# Nanobody mutants against a Caulobacter DUF3768 protein

The target was a DUF3768 domain-containing protein from an unclassified Caulobacter.

Target sequence: MALTRRVAAVAQLNDEHRAYPGPGWVLSAGVEALGAERRAAITLAVKAYDAFGVDADPIGERSFGAFEAAGCRLVWVIEYYDLNYQHGSLNPGDPRVTRRLLKVMLAEEYRPGVRR

Starting nanobody, numbered sequentially: QVQLVESGGGSVQAGGSLRLSCAASGYTSSIYGMGWFRQAPGKEREGVAALLVGDGSTYYADSVKGRFTVSLDNAKNTVYLQMNSLKPEDTALYYCAARTNSFPVTINPNVYQYWGQGTQVTVSA

All structures and binding outcomes described here were computed, not measured.

## T106N/Q113H

In the starting nanobody, the first reference, CDR3 residue Thr106 hydrogen-bonded to target Gln86 and the Tyr85 backbone. Gln113 lay against target Val26 and hydrogen-bonded to Glu32 and the Leu27 backbone. The mutant was predicted to bind far worse. It could not be placed reliably, perhaps because both sets of hydrogen bonds were disturbed.

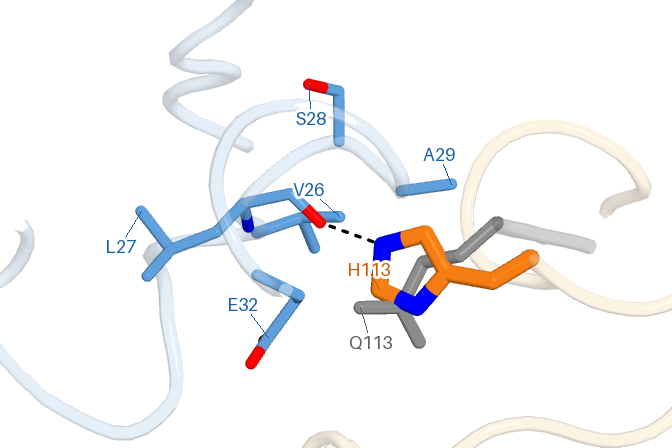
Q113H beside target Val26, Leu27 and Glu32, with the old side chain gray, the new one orange and target residues blue. Here and below, any dashes link polar atoms that lie close in one sampled model; the discussion ignores those that don't recur across predictions.

## F103Y/Y114H

CDR3 residue Phe103 nestled among target Pro23, Gly24, Val26, Tyr85 and Leu101, while Tyr114 touched Ala29 and hydrogen-bonded to Glu32. Predicted binding was much worse, with no dependable pose. A hydroxyl may not suit the largely nonpolar patch, although the histidine could equally have been responsible.

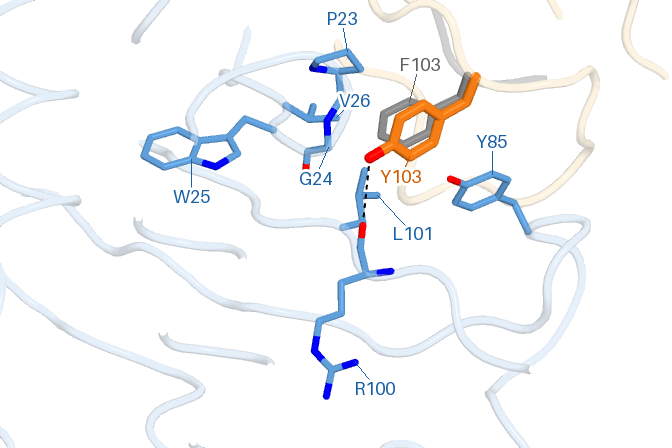
F103Y near target Pro23, Val26, Tyr85 and Leu101.

## F103R

Arginine alone replaced Phe103 at that patch. This mutant was predicted to bind far worse and had no credible pose. Placing a charge against nonpolar surface was probably costly.

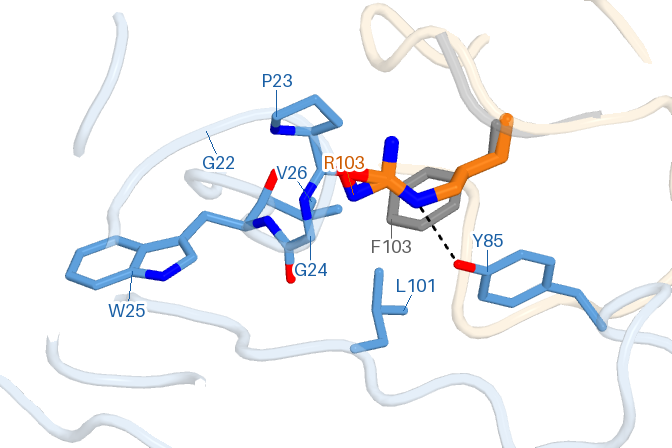
F103R near target Pro23, Val26, Tyr85 and Leu101.

## N108G/Y114F

These CDR3 swaps removed the Asn108 side chain, which met target Tyr81 and hydrogen-bonded to the Tyr85 backbone, and the Tyr114 hydroxyl, which bonded to Glu32. The pair was predicted to bind worse. Gly108 only grazed the target, and Phe114 kept just the Ala29 contact. Binder Tyr59, Pro104 and Val105 lost contacts while Glu44, Arg45 and Pro109 gained some, suggesting that a less anchored loop had shifted.

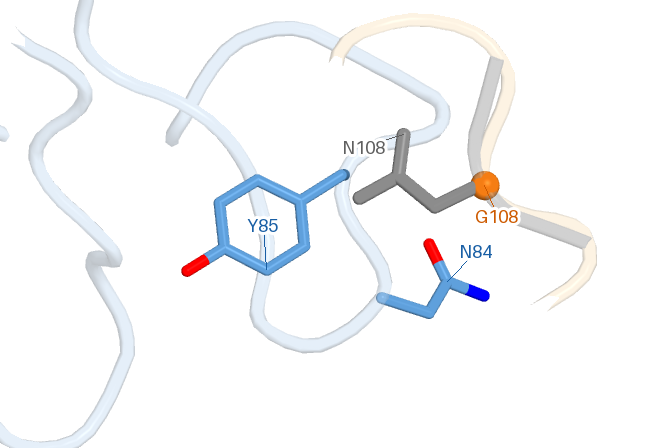
N108G near target Asn84 and Tyr85, with the old binder superimposed on the new pose.

## Y59L

Tyr59, in CDR2, rested on target Gln86. With leucine there, the nanobody was predicted to bind much worse, and its placement was uncertain. One contact hardly explained so large an effect.

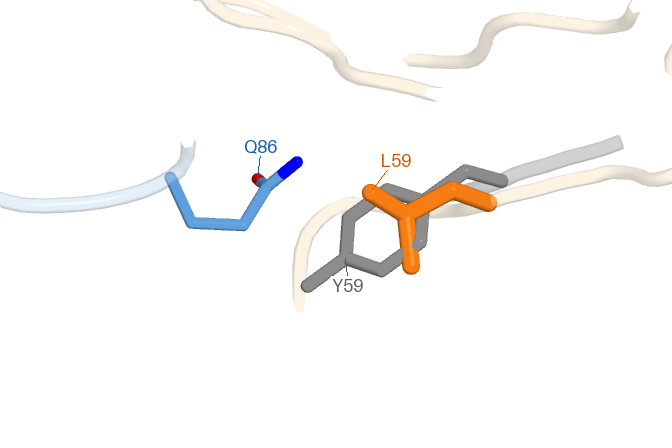
Y59L beside target Gln86.

## N110E

CDR3 residue Asn110 hydrogen-bonded to Glu79 and Tyr81 on a target strand. The glutamate mutant was predicted to bind better and became the reference. Glu110 formed a salt bridge with target Lys103, packed against Tyr81 and Arg116, and hydrogen-bonded to the Arg116 backbone. These gains apparently outweighed repulsion from nearby Glu79.

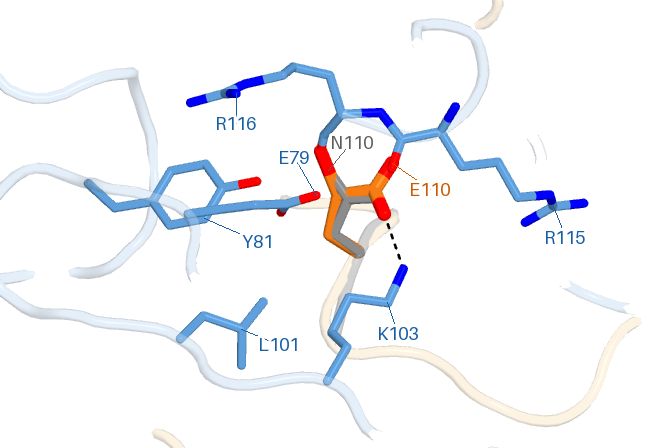
N110E among target Glu79, Tyr81, Lys103 and Arg116.

## T100R/E110D

Arginine replaced CDR3 residue Thr100, a hydrogen-bond partner of target Glu32, and the salt-bridging Glu110 was shortened. The prediction was for far worse binding. Despite its complementary charge, Arg100 scarcely reached Glu32. Asp110 kept the Lys103 bridge and hydrogen-bonded to Tyr81 but lost Arg116, so either swap may have contributed.

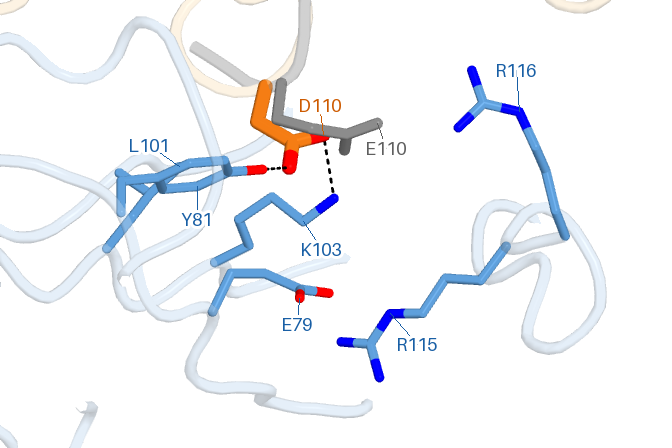
E110D among target Glu79, Tyr81, Leu101, Lys103 and Arg116.

## F103L/N108I

Aliphatic residues replaced binder Phe103, on the nonpolar patch, and Asn108, beside target Tyr81 and Tyr85. The mutant was predicted to bind better, and both swaps entered the reference. Leu103 touched only Tyr85, Ile108 lay against Tyr81, Tyr85 and Gln86, and binder Asn101 reached Val26. Glu110 lost both its Lys103 bridge and its closeness to Glu79, and binder Val111 left Leu101. The loop may have settled more comfortably, but the contacts gave no clear explanation.

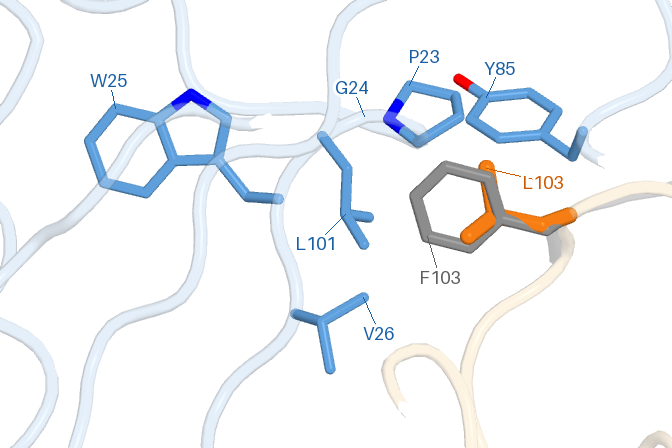
F103L near target Pro23, Val26, Tyr85 and Leu101.

## Y59Q/Y114D

Two binder tyrosines were swapped: Tyr59, on target Gln86, and Tyr114, on Ala29 and Glu32. Much worse binding was predicted, in a different pose. Gln59 still touched Gln86 and hydrogen-bonded to the Asn84 backbone, whereas Asp114 made no lasting contact, possibly because Glu32 repelled it.

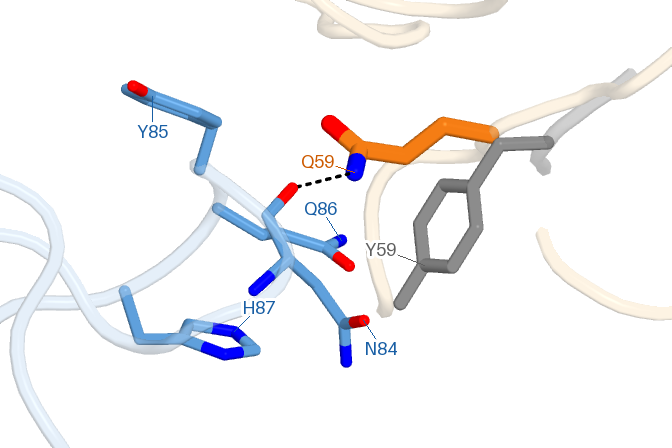
Y59Q near target Asn84 and Gln86.

## I108N/P109V

Binder Ile108, against target Tyr81, Tyr85 and Gln86, reverted to asparagine, and valine replaced Pro109, which only brushed Arg115. Together they were predicted to bind better and were carried forward. Asn108 regained its hydrogen bond to the Tyr85 backbone, and Val109 packed against Arg115. Binder Gln1 reached Ala33, and Glu110 met Tyr81 and again neared Glu79. The restored bond, the added packing or a freer backbone could each have helped.

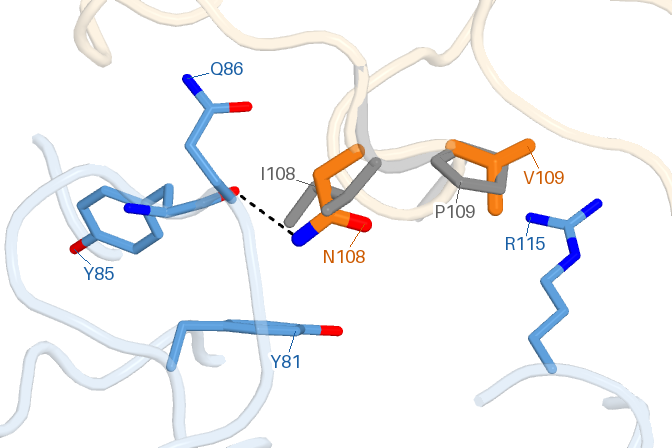
I108N/P109V beside target Tyr81, Tyr85, Gln86 and Arg115.

## T100S/T106N

Binder Thr100 hydrogen-bonded to target Glu32, and Thr106 to Tyr85 and Gln86. Swapping both gave a mutant predicted to bind far worse. Neither replacement made more than slight contact, and binder Val105, Gln113 and Tyr114 also lost hydrogen bonds. Threonine's branched shape may have held the loop in register.

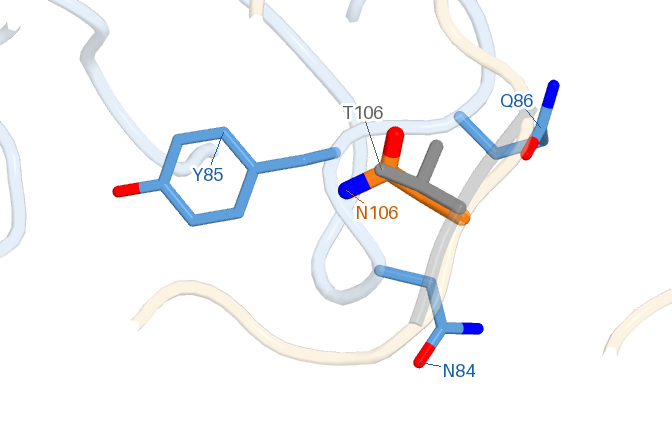
T106N near target Asn84, Tyr85 and Gln86.

## E110P

In the reference, binder Glu110 lay against target Glu79 and Tyr81 and formed salt bridges with Lys103 and Arg115. Proline here was predicted to bind worse. It merely skimmed the surface, and losing the salt bridges was the likely cost.

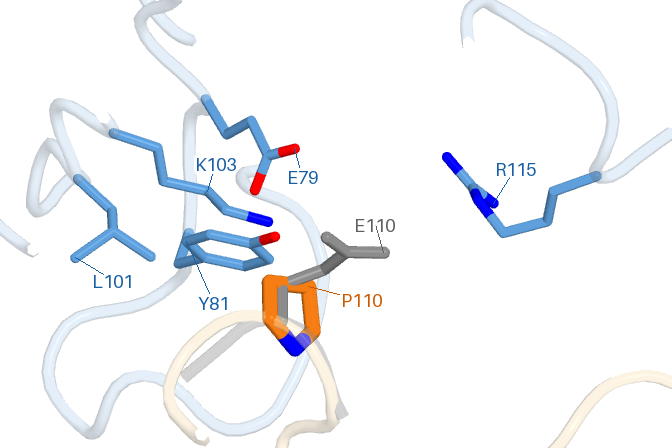
E110P near target Glu79, Tyr81, Lys103 and Arg115.

## Y59T/I107Y

Both binder residues met target Gln86, Tyr59 by packing and Ile107 through a backbone hydrogen bond. The mutant was predicted to bind about as well as the reference, which was retained. Thr59 made no steady contact and Val105 lost its bond to Gln86, but Tyr107 kept the backbone bond and packed against Gln86. The new ring may have compensated for the old one.

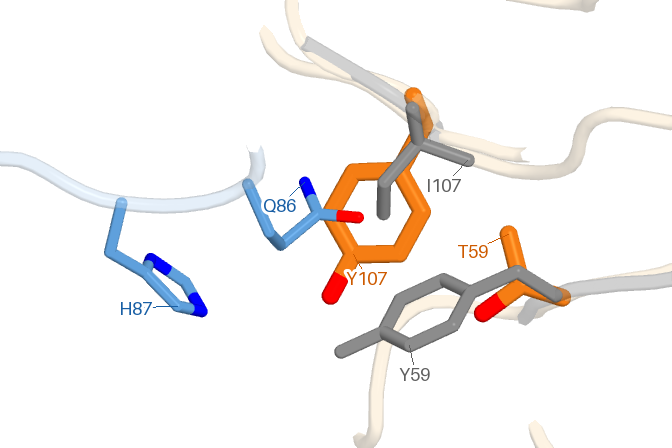
Y59T/I107Y near target Gln86 and His87.

## V109E/E110W

Glutamate replaced binder Val109, which touched target Arg115, and tryptophan replaced the salt-bridging Glu110. This combination was predicted to bind much worse. Glu109 found no stable partner, while Trp110 spread across target Val77, Glu79, Tyr81, Leu101, Lys103, Met105 and Val114. That broad contact apparently could not offset the lost salt bridges and Val109 packing.

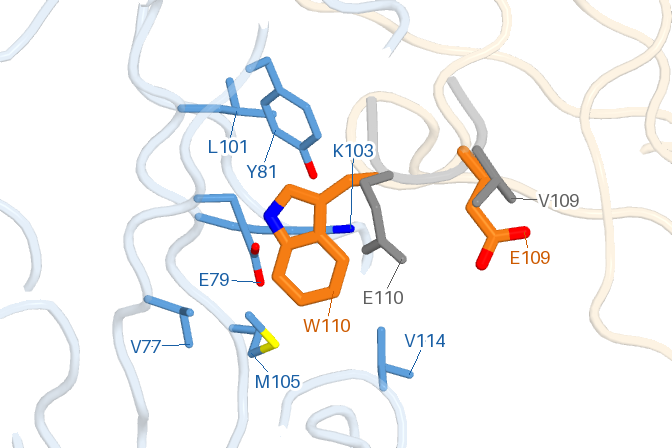
V109E/E110W near target Val77, Glu79, Tyr81, Lys103 and Met105.

## Y59F/Y114F

Hydroxyls were removed from binder Tyr59, on target Gln86, and Tyr114, hydrogen-bonded to Glu32. Binding was predicted to be far worse. Both rings stayed in contact, but neither position 114 nor Thr100 still hydrogen-bonded to Glu32. This implicated the Tyr114 hydroxyl, although it was never removed alone.

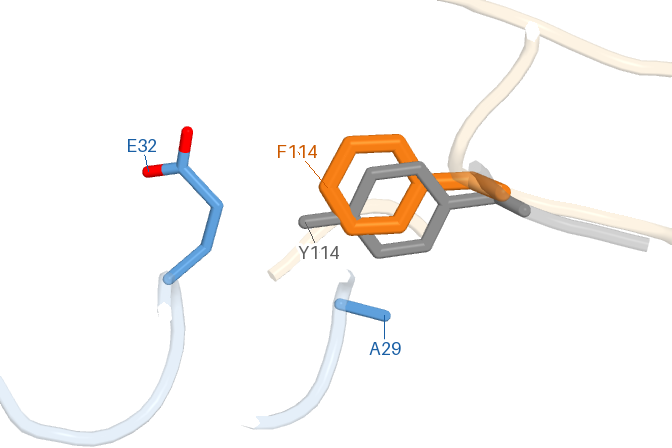
Y114F beside target Ala29 and Glu32.

## Y59T/T106D

These swaps altered binder Tyr59, against target Gln86, and Thr106, bonded to Gln86 and the Tyr85 backbone. The mutant was predicted to bind far worse, with no trustworthy pose. Aspartate, which cannot donate threonine's hydrogen bond, was a plausible cause, though Thr59 also lacked the Tyr107 that had accompanied it before.

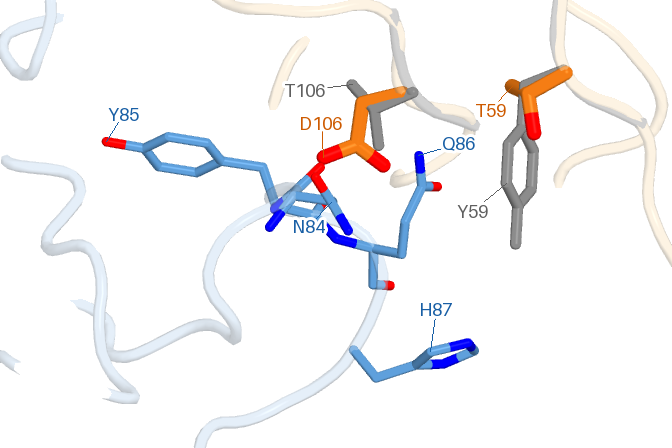
Y59T/T106D near target Tyr85 and Gln86, with the mutant superimposed on the reference pose.

## T100H/L103A

Histidine replaced binder Thr100, the partner of target Glu32, and alanine replaced Leu103, which rested on Tyr85. Far worse binding was predicted, and no convincing pose emerged. Histidine may have been too bulky, alanine too small, or both.

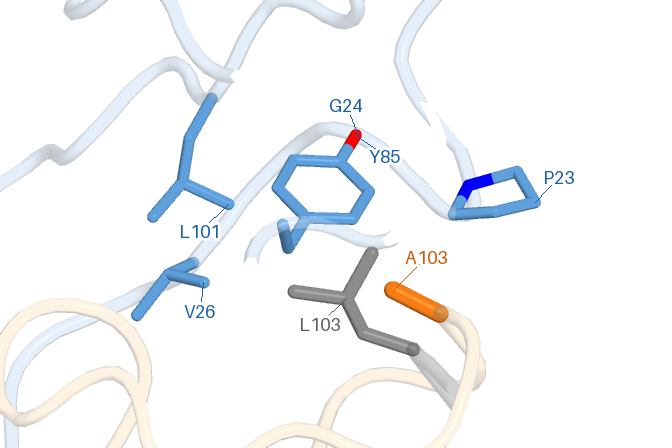
L103A near target Val26, Tyr85 and Leu101.

## The final design and the target's preferences

The best design was the reference established by I108N/P109V, which differed from the start by F103L/P109V/N110E. It was predicted to bind far better than the starting nanobody, with a confidently modelled interface.

Final sequence: QVQLVESGGGSVQAGGSLRLSCAASGYTSSIYGMGWFRQAPGKEREGVAALLVGDGSTYYADSVKGRFTVSLDNAKNTVYLQMNSLKPEDTALYYCAARTNSLPVTINVEVYQYWGQGTQVTVSA

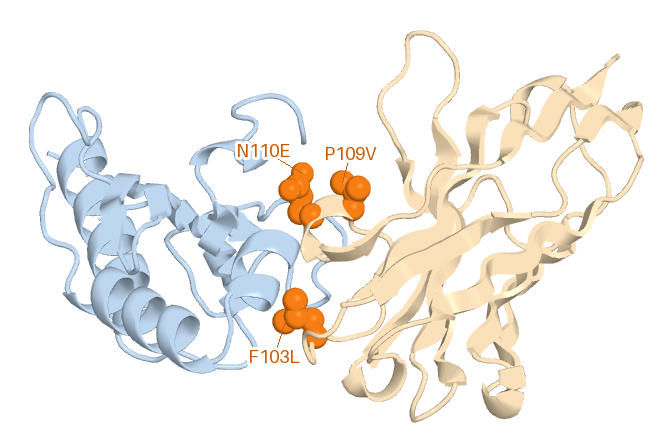
The final complex, with the target pale blue, the binder pale orange and side chains that differ from the start as orange spheres.

The predictions favored a CDR3 anchored by hydrogen bonds at two sites. Binder Thr100, Gln113 and Tyr114 bonded to target Glu32. Binder Thr106, Asn108 and the backbones of Val105 and Ile107 held the target's Tyr85–Gln86 loop. Every mutant altering position 100, 106, 113 or 114 was predicted to bind worse, although each carried a second swap.

Around these anchors, the predictions favored a nonpolar residue such as leucine at binder position 103, valine at 109 against target Arg115, and glutamate at 110 within reach of Lys103 and Arg115. Only the glutamate's benefit was shown in isolation. Tyrosine remained the safest choice at binder position 59, its replacement being tolerated only alongside Tyr107. The predictions argued against arginine at 103, removing the hydroxyl at 114, and trading the charge at 110 for proline or aromatic bulk.